# Side-chain preferences of a nanobody against a lichenan-specific enzyme IIA

A histidine sits midway along a helical face of the lichenan-specific phosphotransferase enzyme IIA component from Bacillota, offering a flat ring among glutamines, methionines and charged side chains. This face is the site considered here, and the binder is a 118-residue nanobody. All structures and binding outcomes below come from computation, not measurement.

Target sequence: MDIEEVSFQIILHGGNARNLAMEAIRHAKVREFEAANQKIQEANEEMSKAHRFQTDLIQGEARGEKIEIRLLLIHAQDHLMNAMTVVDLAEEVIELHNKIK

Starting nanobody: QVQLVETGGGLVQPGGSLKLSCAASGSISSITAMGWYRQAPGKQRELVATMINSKYIISEDSVKGRFTISRDNAKNTVYLQMNSLKPEDTAVYYCNAVNLRLPRDNYWGQGTQVTVSS

In silico complex, binder last:
Amino acid sequence: MDIEEVSFQIILHGGNARNLAMEAIRHAKVREFEAANQKIQEANEEMSKAHRFQTDLIQGEARGEKIEIRLLLIHAQDHLMNAMTVVDLAEEVIELHNKIK
Amino acid sequence: QVQLVETGGGLVQPGGSLKLSCAASGSISSITAMGWYRQAPGKQRELVATMINSKYIISEDSVKGRFTISRDNAKNTVYLQMNSLKPEDTAVYYCNAVNLRLPRDNYWGQGTQVTVSS
């Protein structure tokens, strides 16, 4: 298992998810809610891809592999958690804009 | 410490269904993912499905469309609905609860046998 590659993939897909969530907010600001919801769906798909790499680490440990905790992996986890928060808040912001007249 | 109690295994014919249940108790506030792994005789333990932060579902391609993971957050219980069972699904199924953040607290149940045979 290549920890640097796993870390890179987590950062990549987490970053994609965060960017898509921000695009969704921009659509909601101009009341393009169908487009906003589509971007959120895409963001959640990217989050699932990033989480697959986290889960692969657990599957490796279940096989007896020891995962070396590297600073890069910790950094990748921070990016993923931040992206998750942004996606969750973007959903709330879209809902709020939908309710504003 | 986290304790995991699995139920619902058994013997079933091909095409049949089973529903597994895993209840978590103890120091569960740091747990971020709960799910199911399985180990067939002579094989390594492999992921079946897991649910992360009660939102993101990761499952193996071989079970997509047949197995559904769900969670009752009030009961801290995760379920695996297994439909269209095949002989190759025969394995011991283990509940897993893990903190994916840090430190990675990783807990396993004792396992429940699922046997799919004519």

Residues are numbered sequentially along each chain, without an antibody numbering scheme, and mutations always refer to the binder. The histidine is target H51. In the starting model, binder I52, Y56 and I58 of CDR2 gather around it, while binder K55 forms salt bridges with target D88 and E91. CDR3 reaches target Q54 and I58, and framework residues meet target R52, T55, Q59, A62 and R63. Each variant is built on the running best, initially the starting nanobody, and compared with it.

## 1. S54N

Binder S54 lies in CDR2 and has no persistent contact with the target. Its replacement by asparagine is predicted to be neutral, and the running best is unchanged. N54 also stays clear of the target, which probably explains why the exchange of small polar residues matters so little.

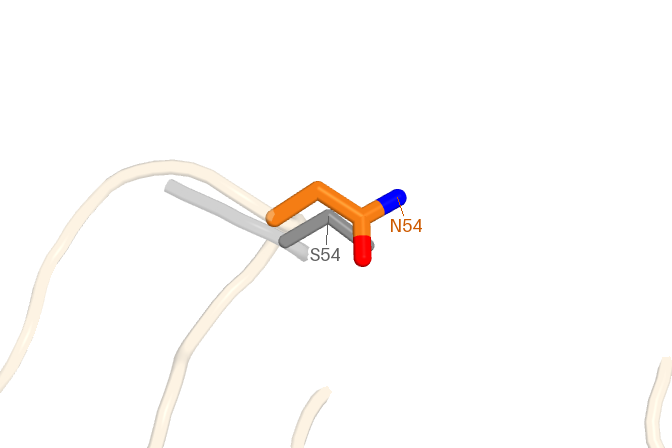
S54N, with no target residue near enough to draw; close-ups show the old side chain in gray, the new in orange and target residues in blue. Each close-up shows one of several predicted models, with close polar atoms joined by dashes; a bond that most other predictions lack is treated as absent in the text.

## 2. T50S

T50S removes a methyl group from a CDR2 residue that grazes target T55. The variant ranks better and becomes the running best. S50 has no lasting target contact, but binder L47 now rests against target R52. Any benefit seems indirect, perhaps arising from a small adjustment of neighboring residues.

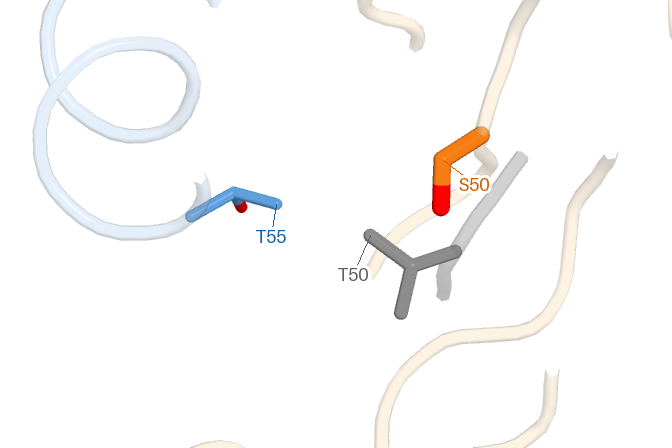
T50S beside target T55.

## 3. N53S+Y56P+S59K

Within CDR2, binder N53 and S59 lightly touch target M84 and R52, respectively, while Y56 lies against target N44, M47 and H51. Predicted affinity is far lower, and the variant is discarded. No reliable binding mode emerges. Proline removes the aromatic surface and constrains the backbone, and lysine may repel target R52, but these effects cannot be separated.

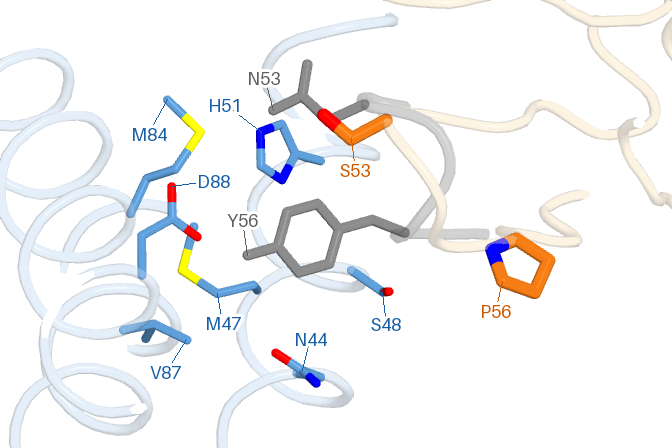
Y56P and N53S, laid onto the earlier pose, near target N44, M47, H51 and M84.

## 4. R104Y+N106I

In CDR3, binder R104 has no persistent target contact, and N106 hydrogen-bonds to target Q59. The pair of mutations is predicted to be beneficial and is carried forward.

The pose shifts. Y104 hydrogen-bonds to target Q54 and Q77 and lies against target L57, I58 and I67, while I106 meets target I58 and E61. Binder Q44 and R45 engage target R63, although hydrogen bonds from binder Y37 and the I57 backbone are lost. Covering the hydrophobic patch around target I58 plausibly outweighs these losses, though the comparison credits neither mutation individually.

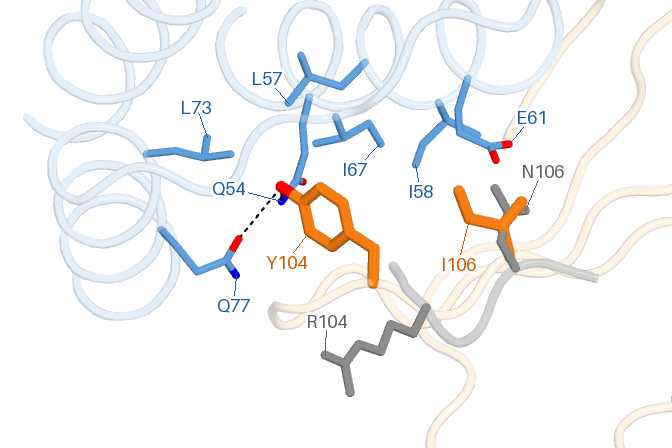
R104Y and N106I, with the old binder laid onto the new pose, near target Q54, L57, I58, E61, I67 and Q77.

## 5. L100S+L102D+I106A

All three positions belong to CDR3. Binder L100 contacts target Q54 and I58, with backbone hydrogen bonds to Q54 and Q77. Binder L102 nestles among target I69, L73, I74 and Q77, and I106 meets target I58 and E61. Computed binding goes down sharply, so the running best stands. The complex can no longer be modelled with confidence, probably because the loop loses much of its nonpolar surface and presents a charge to an aliphatic patch.

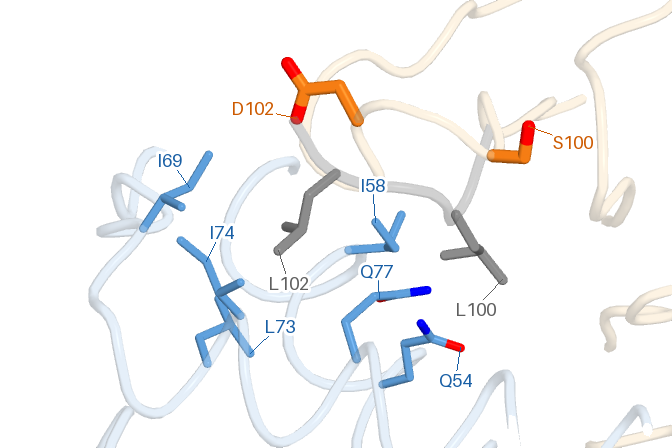
L102D and L100S, laid onto the earlier pose, near target Q54, I58, I69, L73, I74 and Q77.

## 6. I58R+Y104T

Binder I58 in CDR2 rests against target S48, H51 and R52, and Y104 in CDR3 bridges target Q54, Q77 and the hydrophobic patch. The variant is a much poorer predicted binder and is set aside. Its placement on the target is uncertain. Arginine brings positive charge close to target R52, and threonine lacks the reach of tyrosine; either change could be responsible.

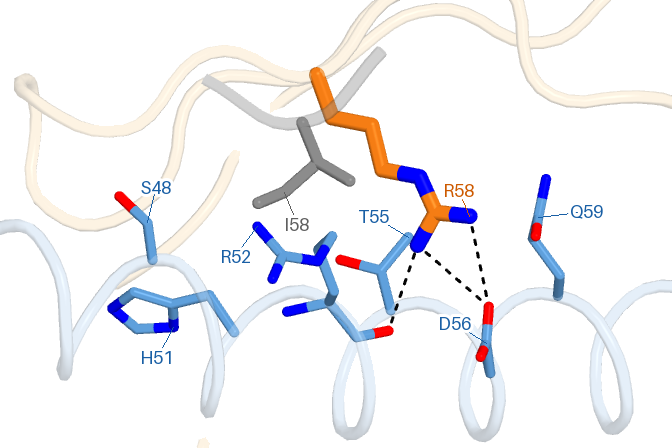
I58R near target S48, H51, R52, T55, D56 and Q59.

## 7. N53Q+Y56W+R101F

Binder N53 contacts target M84, Y56 hydrogen-bonds to target N44 and covers M47 and H51, and R101 in CDR3 skims target Q77 and M81. The combination ranks far worse and is not retained.

Locally, the new residues look well accommodated. Q53 still meets target M84, W56 keeps the tyrosine's contacts and adds target M84 and V87, and F101 lies against target M81. However, backbone hydrogen bonds from binder R45, L47 and L100 disappear, while one from I57 returns. The bulkier side chains may disturb how the nanobody sits as a whole.

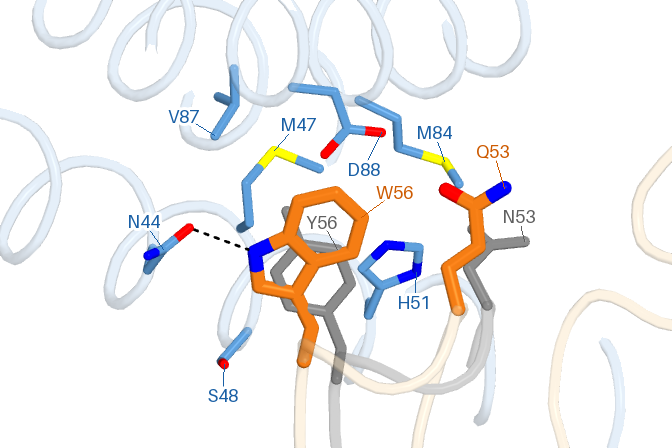
Y56W and N53Q near target N44, M47, H51, M84 and V87.

## 8. I58Y+S59D+V98P

Binder I58 contacts target S48, H51 and R52, S59 brushes target R52, and V98 in CDR3 touches target I58. The mutations are predicted to be strongly deleterious, leaving the running best in place. No dependable pose is found. Aspartate could in principle pair with target R52, but crowding by tyrosine or backbone distortion by proline may override any such gain.

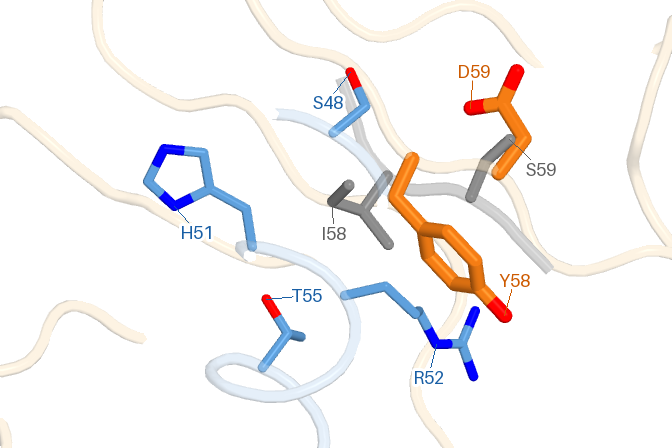
I58Y and S59D, laid onto the earlier pose, near target S48, H51, R52 and T55.

## 9. Y56F+L100V

Y56F removes the hydroxyl from the binder residue that hydrogen-bonds to target N44, and L100V shortens the one touching target Q54 and I58. Predicted affinity is lower, and neither mutation is kept. F56 preserves the ring contacts but loses the hydrogen bond, while V100 keeps its backbone hydrogen bonds but no longer reaches target I58. Binder I106 also leaves target I58. Both mutations may contribute to the decline.

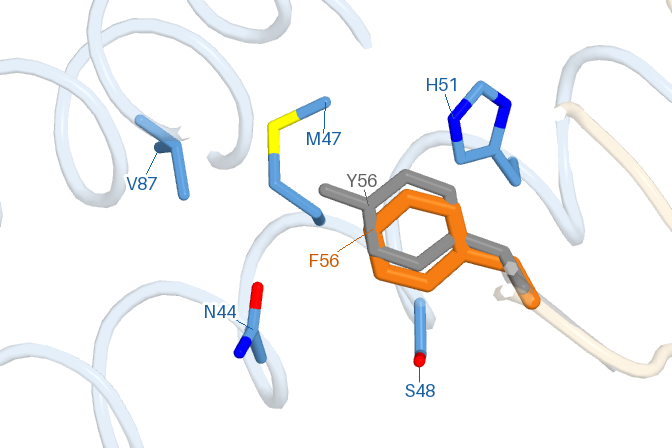
Y56F near target N44, M47, S48, H51 and V87.

## 10. Y104V

Binder Y104 hydrogen-bonds to target Q54 and Q77 and covers target L57, I58 and I67. With valine in its place, computed binding falls steeply and the variant is dropped. The model settles on no trustworthy arrangement. This single mutation suggests that a short, branched side chain can replace neither the ring's surface nor its polar contacts.

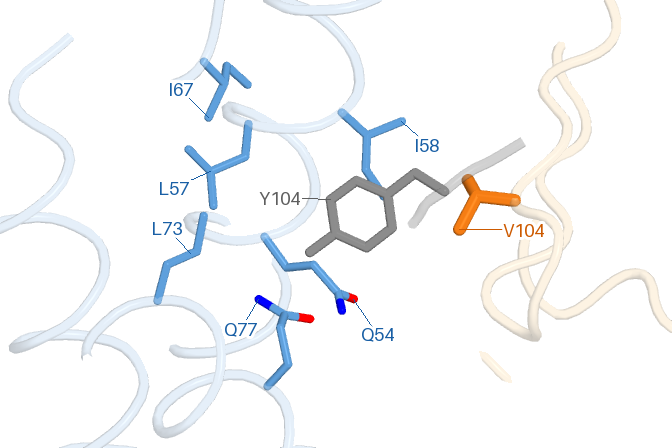
Y104V near target Q54, L57, I58, I67, L73 and Q77.

## 11. N53G+I58L+Y104N

Binder N53 touches target M84, binder I58 lies against target S48, H51 and R52, and Y104 links the target glutamines to the hydrophobic patch. The variant ranks far worse, and the running best is retained. The binding mode is again unresolved. Losing the tyrosine could suffice, given the valine result, so little can be concluded about glycine at 53 or leucine at 58.

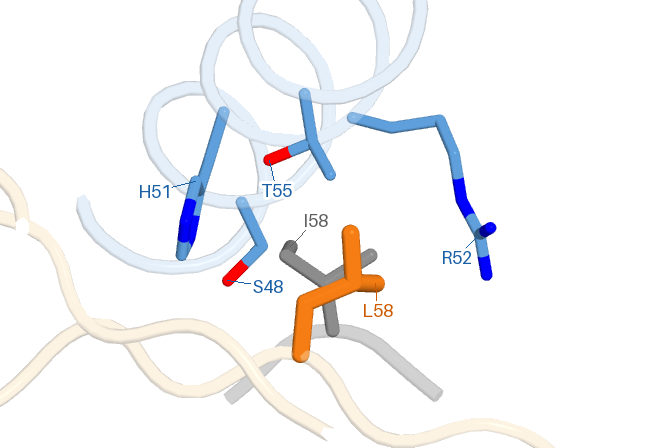
I58L near target S48, H51, R52 and T55.

## 12. Y104L

Y104L puts leucine in place of the binder ring that contacts target L57, I58 and I67 and hydrogen-bonds to Q54 and Q77. It is predicted to be deleterious and is not adopted, although the penalty is smaller than for valine.

L104 makes no sustained target contact. Binder L100 also loses target I58 and its hydrogen bond to Q54, and L102 loses target I69. Hydrophobicity alone appears insufficient here, and the tyrosine may help position the surrounding loop.

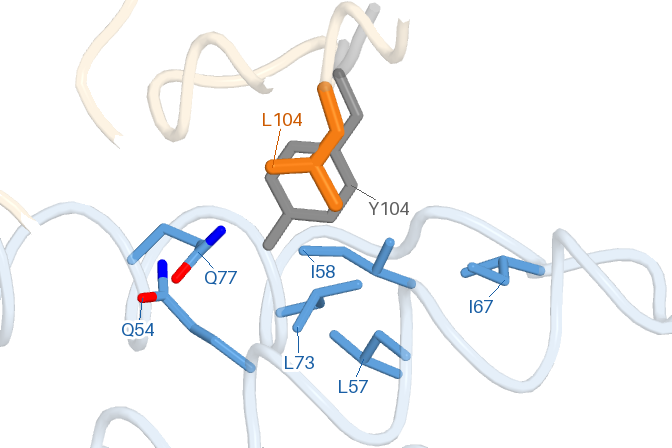
Y104L near target Q54, L57, I58, I67, L73 and Q77.

## 13. T32N+S50T+S54N

Binder T32 in CDR1 and S50 and S54 in CDR2 all lack persistent target contacts. S50T restores the starting residue, and S54N repeats an earlier mutation. The variant is a better predicted binder and becomes the running best.

T50 grazes target T55, while both asparagines stay away from the target, so the contacts do not explain the gain. Serine and threonine at position 50 have now each appeared in an improved variant, which argues against a fixed preference.

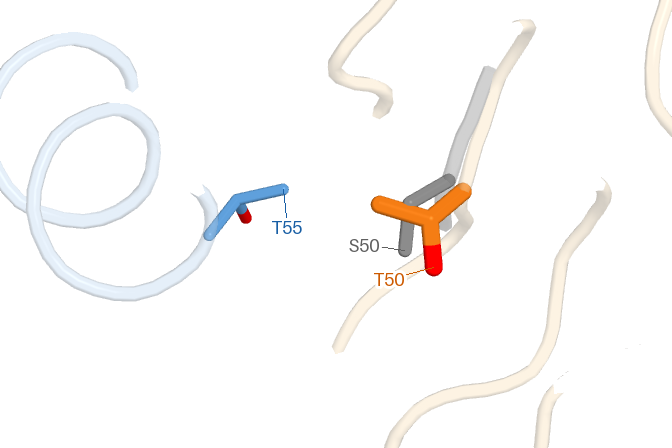
S50T beside target T55.

## 14. L100F

Binder L100 contacts target Q54 and I58, and its backbone hydrogen-bonds to target Q54 and Q77. With phenylalanine, computed binding goes up, and the mutation is carried forward.

F100 lies against target Q54 and M81 and keeps the backbone hydrogen bond to Q77, but gives up the one to Q54 and the contact with target I58. Elsewhere, binder N53 gains a hydrogen bond to target D88 and P103 meets target I69, while Y104 leaves target L57 and I106 leaves target I58. Aromatic rings pair well with methionine, so reaching M81 is a plausible source of the gain.

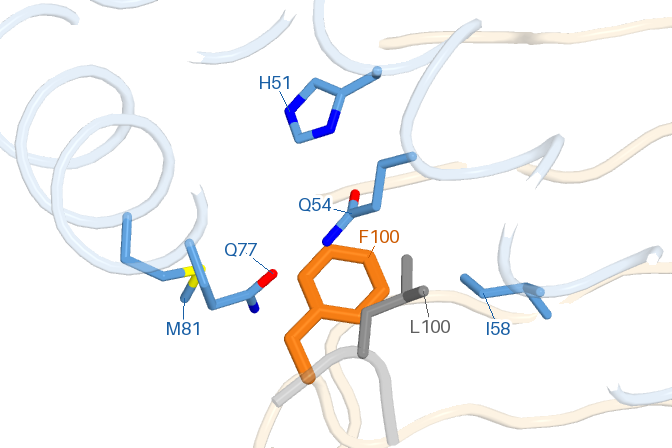
L100F near target H51, Q54, I58, Q77 and M81.

## 15. F100W

F100W enlarges the binder ring that sits against target Q54 and M81. Predicted affinity is much lower, so phenylalanine stays. W100 touches a wider area, comprising target H51, Q54, I58, L80 and M81, yet its backbone hydrogen bond to Q77 is gone. So are those from binder R45 and L47, along with the contact between binder N53 and target M84. The indole is probably too large to fit without displacing other parts of the interface.

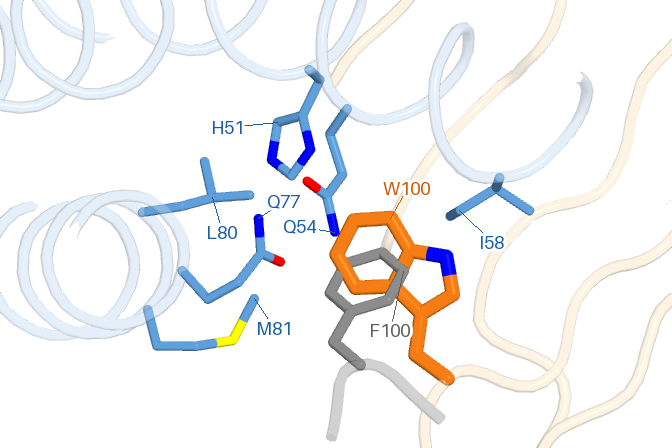
F100W near target H51, Q54, I58, Q77, L80 and M81.

## 16. I106N

Binder I106 rests against target E61, and I106N returns it to the starting residue. The variant ranks far worse, and isoleucine is retained.

N106 hydrogen-bonds to target E61 and touches target I58. However, binder F100 loses target M81, and the hydrogen bonds from binder R45 to target R63 and from binder N53 to target D88 disappear. Isoleucine may hold CDR3 in a favorable position, a role for which a local hydrogen bond does not seem to compensate.

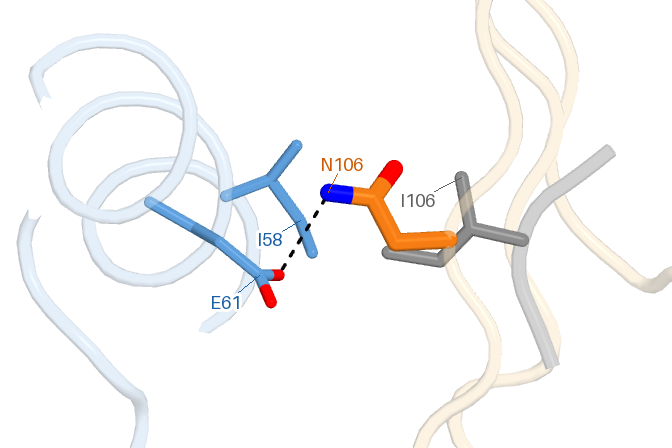
I106N near target I58 and E61.

## 17. Y56V

Binder Y56 hydrogen-bonds to target N44 and spreads across N44, M47 and H51. Valine is predicted to be highly deleterious, and the running best is unchanged. The nanobody cannot be placed reliably. With no accompanying mutation, the result points to the tyrosine itself, whose broad ring and hydroxyl probably anchor CDR2.

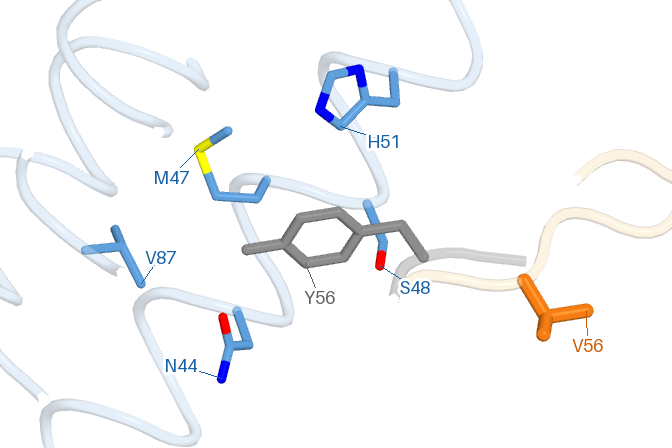
Y56V, laid onto the earlier pose, near target N44, M47, S48, H51 and V87.

## 18. K55Y

Binder K55 in CDR2 forms salt bridges with target D88 and E91 and a hydrogen bond to target N44. The tyrosine variant is a far poorer predicted binder and is discarded. It yields no well-supported complex. A neutral, rigid ring cannot balance the acidic pair as a flexible lysine does, which is the likely cause.

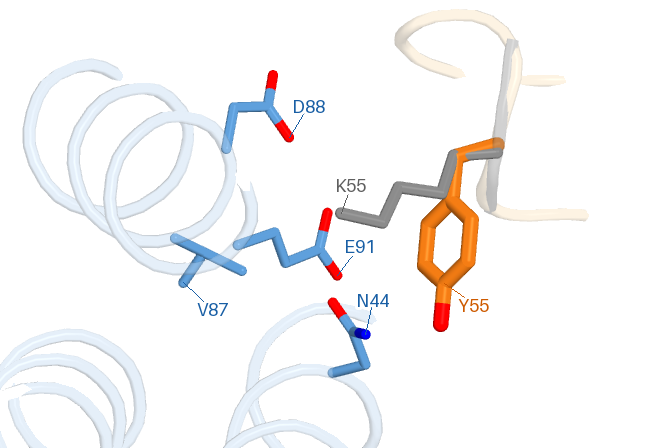
K55Y, laid onto the earlier pose, near target N44, V87, D88 and E91.

## What the target wants from a binder

The best design overall is variant 14, which differs from the start by T32N+S54N+L100F+R104Y+N106I. It ranks far better than the starting nanobody, and its interface is predicted with confidence.

Final sequence: QVQLVETGGGLVQPGGSLKLSCAASGSISSINAMGWYRQAPGKQRELVATMINNKYIISEDSVKGRFTISRDNAKNTVYLQMNSLKPEDTAVYYCNAVNFRLPYDIYWGQGTQVTVSS

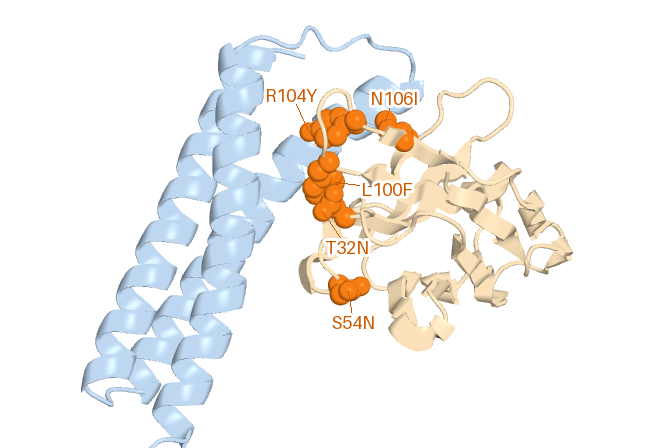
The final complex, with the target in pale blue, the binder in pale orange and side chains that differ from the start as orange spheres.

In CDR2, the predictions favor a positive charge at binder position 55, facing target D88 and E91, and tyrosine at 56, covering target M47 and H51 while hydrogen-bonding to N44. Binder N53 and I58 complete this side of the modelled interface, though neither is tested alone.

In CDR3, they favor phenylalanine at 100 against target Q54 and M81, tyrosine at 104 between target I58 and Q77, and isoleucine at 106 beside target E61. Leucine at 102 suits the patch formed by target I69, L73 and I74, but its evidence comes only from contacts and a combined variant. Binder positions 32, 50 and 54 contribute little direct contact.

The predictions disfavor removing the charge at 55, replacing either tyrosine with an aliphatic residue, and placing asparagine at 106 or tryptophan at 100. Added local contacts are a poor guide when they come at the expense of backbone hydrogen bonds elsewhere, notably those from binder R45 and L47 to target R63 and Q59.